# Nanobody design against a bacterial NIPSNAP domain-containing protein

Target, a bacterial NIPSNAP domain-containing protein: MYEYRYYRCKVGKTKVFAEAITKAMSVRERHSKNVCIWITDTGQPNEVSHLWVYTDLNHRAEARAAAAADPDWKEFLKDGPDRLDEMHASILMPWSHSPLK

Starting nanobody, numbered sequentially rather than by an antibody scheme: QVQLQESGGGLVQAGGSLRLSCAASGRTISNYEVGWFRQAPGKEREFVATIDSLGLSTYYTDSVKGRFTISRDNAKNTVYLQMNSLKPDDTAVYYCAAGWDLGPVLIEEEFYSYWGQGTQVTVSS

Predicted complex (target, then binder):
């Protein structure tokens, strides 16, 4: 199963947020697998998105608890929230012809 | 801005049950992790339970596991704490709080940006 996360950053905060979460996510890959991280190039500005994969909901819960104990995530949490106007999370299942299964 | 209002507190005998509600207004809480904290007289405020923005992941302090259940109804913009098998040690002011769901479980107060005013729970022996 996949988790898609979307962030709309405050004006002028997108690059700083993307750099901070990318640093924290390289550590998070000890707990779960990142598929992709994107910054919207054209269209709506100030967007960061990423995609994660889990085997099931128990794996997701374990990864979230393990990440909470990680000092690099705690450091990100100090300033990351202040850079955001919006976030959304969704659980996604691949369509039958999806290259990602 | 998210505004949070707790309700459902009161006086109950040991072994009894209460259901606390945390109603949000101003913005939807569907983007937020929502947690419960409590502060007993003369003690520091402590973490009780939290639930992620999707309602898929819950986390509890050890002293309430198996007795308390956190849940959410995003359509009603409300989070609940069902408290069963209450003990005198559960006597406290209970606060709900909201913070951005950035992935990790939010256990520490500093990661919650919005707080309610609190509701008193008193458990008599």
């Amino acid at each position: 199963m996949y988790e898609y996360r979307y962030y709309r950053c405050k004006v002028g905060k997108t690059k700083v947020f993307a750099e901070a979460i990318t640093k924290a996510m390289s550590v998070r890959e000890r707990h779960s697998k990142n598929v992709c991280i994107w910054i919207t190039d054209t269209g709506q500005p100030n967007e960061v998105s990423h995609l994660w994969v889990y085997t099931d909901l128990n794996h997701r819960a374990e990864a979230r608890a393990a990440a909470a104990a990680d000092p690099d995530w705690k450091e990100f949490l100090k300033d990351g929230p202040d850079r955001l106007d919006e976030m959304h999370a969704s659980i996604l299942m691949p369509w039958s012809h999806s290259p990602l299964k | 801005q998210v505004q949070l209002q707790e309700s459902g507190g009161g006086l109950v005998q040991a072994g009894g049950s209460l259901r606390l509600s945390c109603a949000a207004s101003g913005r939807t809480i569907s983007n937020y992790e929502v947690g419960w904290f409590r502060q007993a007289p003369g003690k520091e405020r402590e973490f009780v339970a939290t639930i992620d923005s999707l309602g898929l992941s819950t986390y509890y302090t050890d002293s309430v596991k198996g007795r308390f259940t956190i849940s959410r109804d995003n359509a009603k913009n409300t989070v609940y704490l069902q408290m069963n098998s209450l003990k005198p040690d559960d006597t406290a002011v209970y606060y709900c709080a909201a913070g951005w769901d950035l992935g990790p479980v939010l256990i520490e107060e500093e990661f919650y940006s919005y707080w309610g005013q609190g509701t008193q729970v008193t458990v008599s022996s």

All structures and binding effects here were computed and would need confirming by experiment.

1. D101H/L102F left the binder's predicted hold on the target looser than that of the parent sequence, the best design so far. In CDR3, Asp101 had formed salt bridges with target Arg5 and Arg64 and lain against Met87. His101 hydrogen-bonded to both arginines but lost the salt bridges and the methionine contact. Phe102 kept the leucine's contacts and also reached target Phe17, Arg28, Trp73 and Leu84. Lost charge pairing may have outweighed the added packing, but neither substitution was tested alone. Both were dropped.

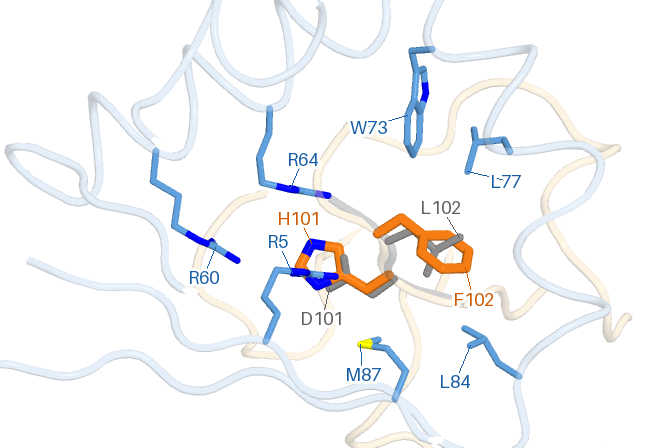
D101H/L102F, with old side chains in gray, new ones in orange and target residues, including Arg5, Arg64, Trp73 and Leu84, in blue. These views use one predicted model apiece and draw its polar contacts as dashes; a bond that most other predictions lack is treated as absent in the text.

2. When D52R/S57T was put into CDR2, predicted affinity fell sharply, and the pair was discarded. Binder Asp52 had paired with target Arg60 and Arg64, while Ser57 had only grazed that helix. The variant could not be placed reliably on the target. Repulsion between the new arginine and the target's own was a plausible cause, although Thr57 may have contributed.

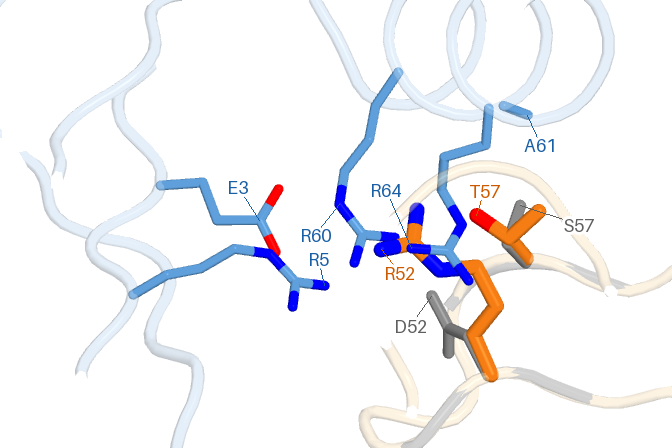
D52R/S57T laid onto the pose of the parent sequence, near target Arg60, Ala61 and Arg64.

3. For D52E, the computed verdict was neutral. The longer glutamate kept the salt bridge to target Arg60 and still rested against Arg64, though it no longer paired with that residue's charge. Either acid therefore seemed acceptable at this binder position, and Asp52 stayed.

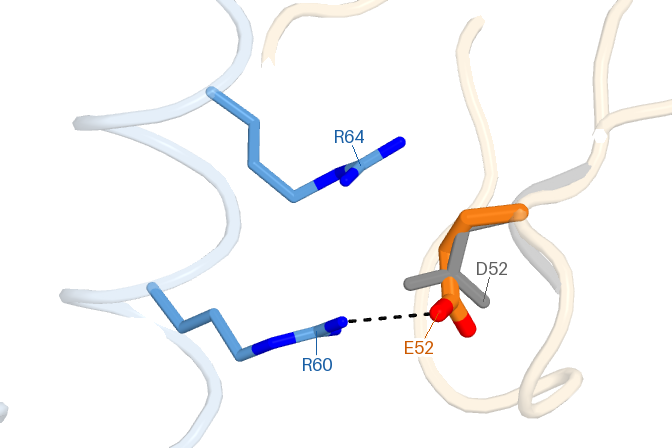
D52E beside target Arg60 and Arg64.

4. Variant S57I/F111Y behaved in the predictions as a severely compromised binder and was set aside. Binder Ser57 had sat at the edge of target Arg60, Ala61 and Arg64, and Phe111 in CDR3 had leaned on target Lys74 and Leu77. No dependable binding pose emerged, so contacts could not show which substitution did the harm.

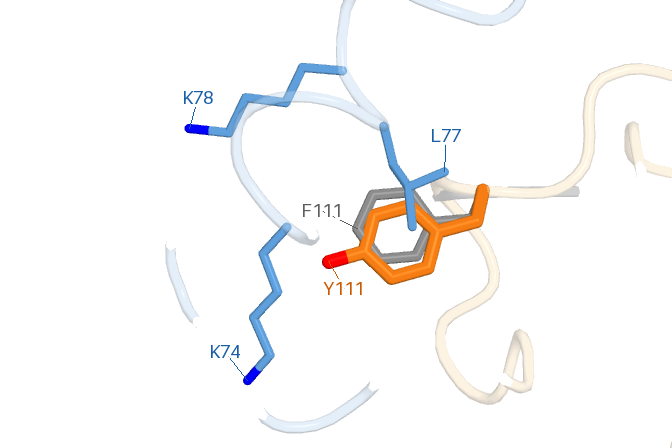
F111Y, from S57I/F111Y, with target Lys74, Leu77 and Lys78.

5. With L54W, the binder was expected to bind less tightly. Leu54 in CDR2 had covered Ala89 and Ile91 on a target strand. Tryptophan stayed against Ala89 and hydrogen-bonded to its backbone, but lost Ile91. Binder Trp100 also lost its hydrogen bond to the backbone of target Pro81, and binder Asp101 its salt bridge to Arg64. The large ring may have shifted the wider interface. Leu54 was retained.

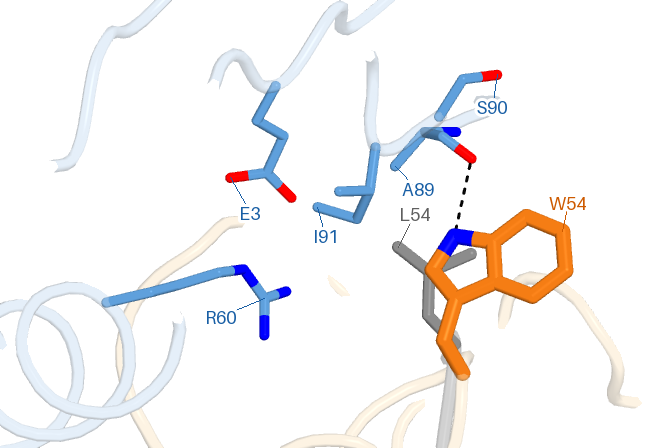
L54W near target Arg60, Ala89, Ser90 and Ile91.

6. L54F/D101T left the modelled hold much looser, and neither substitution was kept. Phe54 retained the leucine's contacts and added target Arg60 and Ser90. Thr101 kept only the backbone hydrogen bond to target Arg5, giving up both salt bridges and the Met87 contact. Binder Asp52 also came away from target Arg64, and binder Leu56 from Ile91. Weaker pairing with the arginines was a likely factor, but the two substitutions could not be separated.

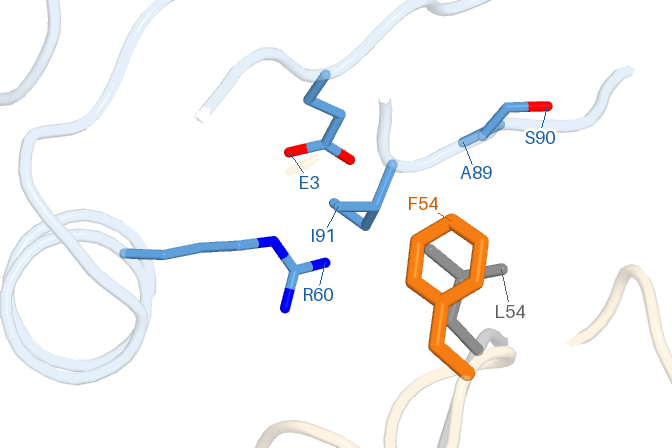
L54F, from L54F/D101T, with target Arg60, Ala89, Ser90 and Ile91.

7. When D101Y/F111M was introduced, predicted affinity held about level. Tyr101 lacked the aspartate's salt bridges, but it hydrogen-bonded to target Glu3, Arg60 and, through its backbone, Tyr7, and lay against Glu3, Arg64, Met87 and Ala89. Met111 kept target Leu77 but lost Lys74, and other contacts shifted in both CDR2 and CDR3. The charge at binder position 101 thus appeared replaceable when enough new interactions compensated. The parent sequence was unchanged.

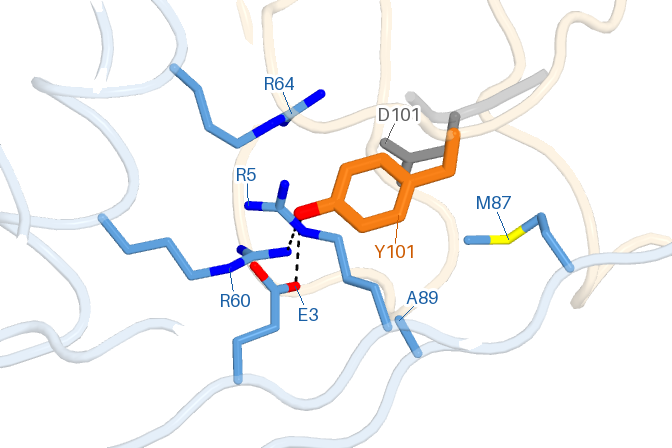
D101Y, from D101Y/F111M, among target Glu3, Arg5, Arg60, Arg64, Met87 and Ala89.

8. For W100R/V105P, both in CDR3, the computed verdict was a large loss. Trp100 had spread across target Pro81 and the stretch from Leu84 to Met87. Arg100 touched only Pro81 and hydrogen-bonded to the Asp85 backbone. Pro105 added contact with target Ala68 but lost the backbone hydrogen bond that valine had made to Arg64, consistent with proline having no amide hydrogen. Either the lost aromatic surface or the lost bond could have been responsible, and both substitutions were dropped.

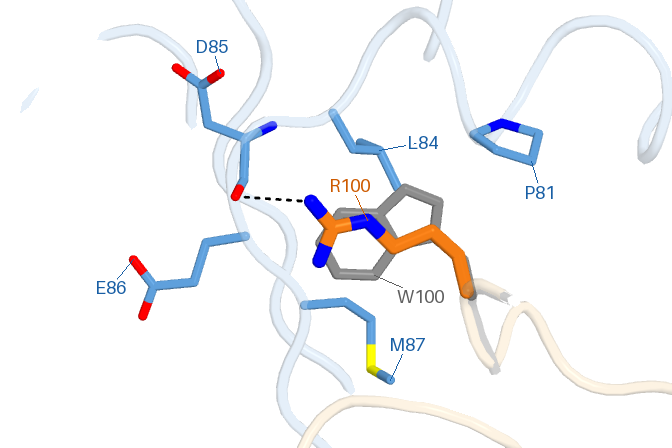
W100R, from W100R/V105P, with target Pro81 and Leu84 through Met87.

9. Variant F111Y was modelled as roughly equivalent to the parent sequence and was not adopted. Tyrosine kept contact with target Leu77 but not Lys74, which also lost its salt bridge to binder Glu108. Binder Asn31 gained a hydrogen bond to the backbone of target Met87. Because F111Y was tolerated alone, the large loss in variant 4 probably arose from S57I or from the combination.

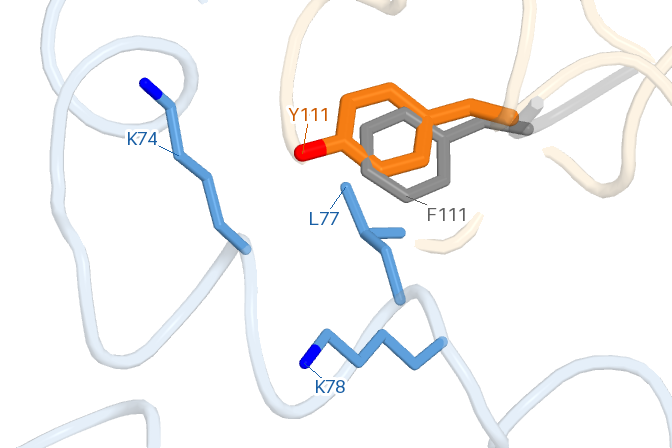
F111Y beside target Lys74, Leu77 and Lys78.

10. With L102M, the binder was expected to bind about as tightly as before. Leu102 had occupied a hydrophobic pocket formed by target Tyr7, Phe76, Leu77 and Pro81. The flexible methionine kept these contacts and extended to Phe17 and Leu84, yet the extra reach brought no clear benefit. Leucine, apparently sufficient for the pocket, stayed.

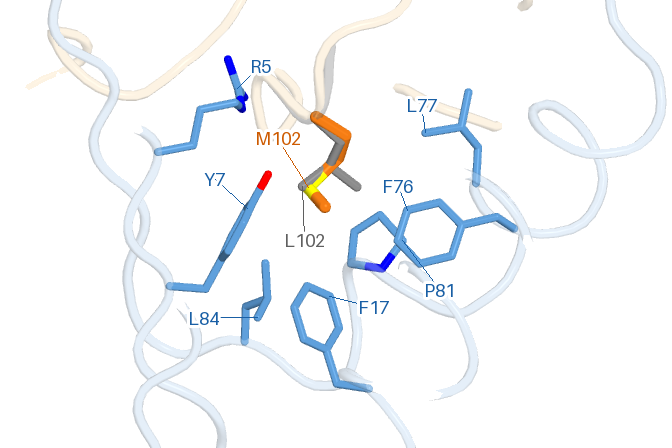
L102M among target Tyr7, Phe17, Phe76, Leu77, Pro81 and Leu84.

11. S57D left the predicted hold tighter. Where serine had hardly engaged the target, Asp57 settled against target Ala61 and Arg64 and formed a salt bridge with the latter. Binder Asp52 gave up its own bridge to Arg64 while keeping Arg60, and binder Val105 lost contact with Ala65. Each of these arginines now had a separate CDR2 acid, which probably suited this positively charged helix. This variant became the parent sequence.

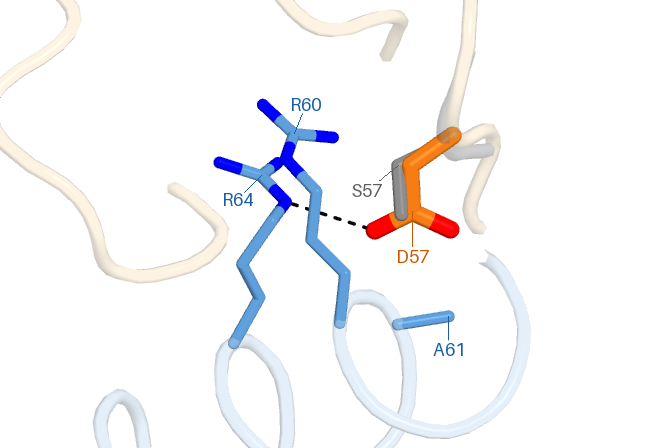
S57D with target Arg60, Ala61 and Arg64.

12. When D52S was put into the new parent sequence, predicted affinity fell. Asp52 had paired with target Arg60 and rested on Arg64, whereas serine only brushed them. Binder Asp57 picked up a salt bridge to Arg60, and binder Phe111 a contact with target Lys78, but these did not make up the difference. The acid at 57 seemed to supplement the one at 52 rather than replace it, and Asp52 was kept.

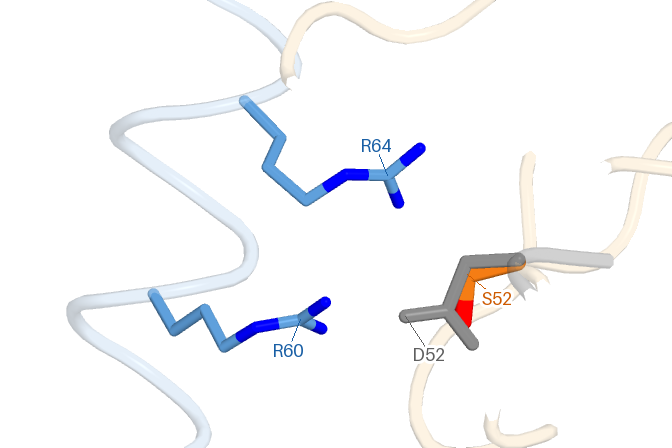
D52S beside target Arg60 and Arg64.

13. For D52L/D101T, the computed verdict was a large loss. In the parent sequence, Asp52 had paired with target Arg60 and Asp101 with target Arg5. The variant gave no trustworthy pose, so its contacts were unknown. Removing two acids that faced the arginine cluster was the likely cause, though their shares could not be told apart. The pair was rejected.

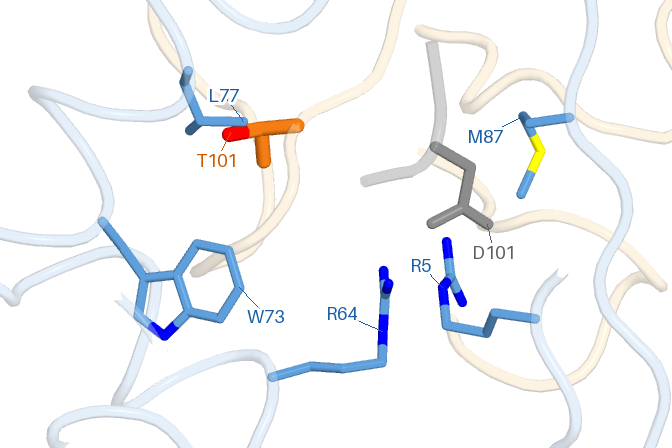
D101T, from D52L/D101T, laid onto the pose of the parent sequence near target Arg5, Arg64 and Met87.

14. Variant V105T behaved in the predictions as an improved binder and became the parent sequence. Threonine kept the backbone-to-backbone hydrogen bond with target Arg64 but lost valine's packing against that residue. Binder Arg27 also lost a hydrogen bond to the backbone of target Asp85. The contacts did not explain the gain. A polar side chain of similar shape may simply have suited the spot better.

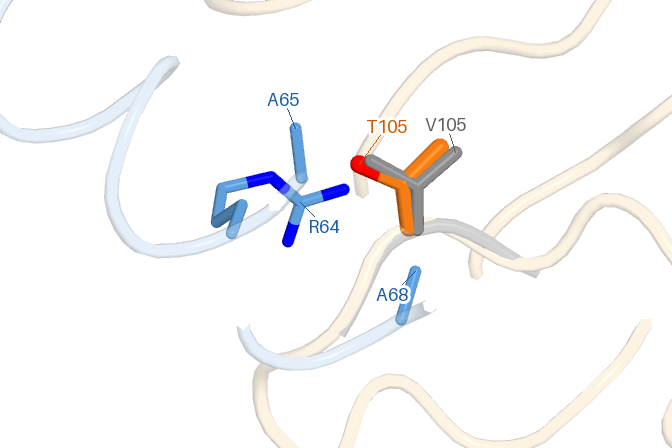
V105T near target Arg64, Ala65 and Ala68.

15. With I107V, the binder was expected to bind about as tightly as the parent sequence. Neither isoleucine nor valine at this CDR3 position made lasting contact with the target, which probably explained why shortening the side chain mattered little. Ile107 stayed.

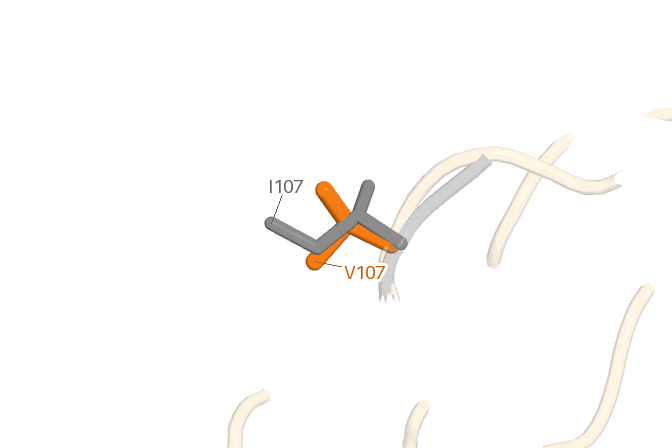
I107V, with no target residue close enough to be drawn.

16. E33D/P104S left the modelled hold tighter, and both substitutions were carried forward. In CDR1, the shorter Asp33 preserved the salt bridge to target Arg64. In CDR3, Ser104 kept proline's contacts with target Ala67, Ala68 and Trp73, though not Leu77. It added a hydrogen bond to Trp73 and another from its backbone to Arg64. Binder Gly103 switched its backbone hydrogen bond from target Arg64 to Arg28, binder Leu102 gained contact with Gly80, and binder Asp57 lost Ala61. The new hydrogen bonds offered a plausible explanation, but neither substitution could be credited alone.

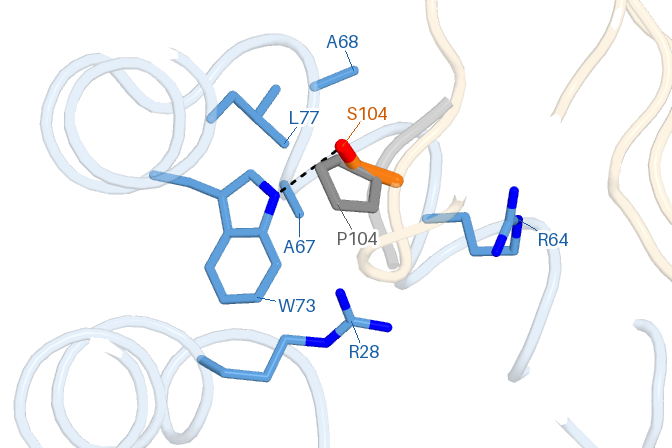
P104S, from E33D/P104S, with target Arg28, Arg64, Ala67, Ala68 and Trp73.

The best design carried E33D/S57D/P104S/V105T. It was predicted to bind far better than the starting nanobody, and its interface was modelled with confidence.

Final sequence: QVQLQESGGGLVQAGGSLRLSCAASGRTISNYDVGWFRQAPGKEREFVATIDSLGLDTYYTDSVKGRFTISRDNAKNTVYLQMNSLKPDDTAVYYCAAGWDLGSTLIEEEFYSYWGQGTQVTVSS

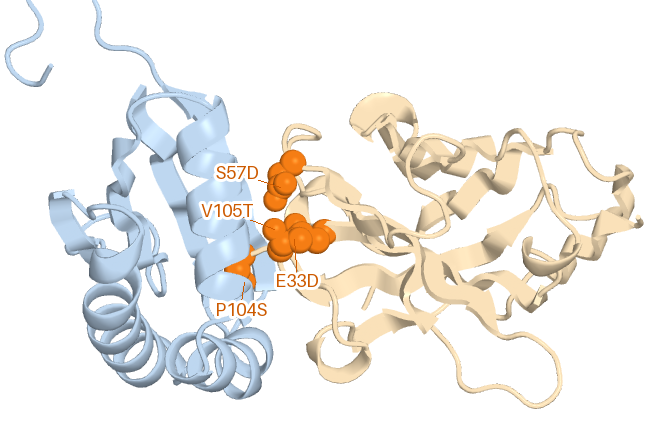
The final complex, with the target in pale blue, the binder in pale orange and the side chains changed by E33D/S57D/P104S/V105T as orange spheres.

Above all, the predictions favored acidic side chains facing the target's arginines. In the final design, binder Asp33 and Asp57 paired with target Arg64, Asp52 with Arg60, and Asp101 with Arg5 and Arg64. Glutamate was tolerated at binder position 52. Tyrosine, tested only alongside F111M, was tolerated at 101, where it made other contacts.

Around this charged center, the favored binder kept hydrophobic side chains: Leu54 and Leu56 on the target strand bearing Ala89 and Ile91, Trp100 across target Pro81 and Leu84 to Met87, and leucine or methionine at 102 in the pocket by target Tyr7 and Phe76. Binder position 111 accepted phenylalanine, tyrosine or, alongside D101Y, methionine against target Leu77. At binder positions 104 and 105, the best design had small polar residues whose backbones hydrogen-bonded to target Arg64.

The predictions argued against removing the binder's acid at 52 or placing tryptophan at 54, and probably against isoleucine at 57. Phenylalanine at 54 or 102, arginine at 100, histidine or threonine at 101, threonine at 57 and proline at 105 appeared only in unfavorable pairs, so the case against each was less certain.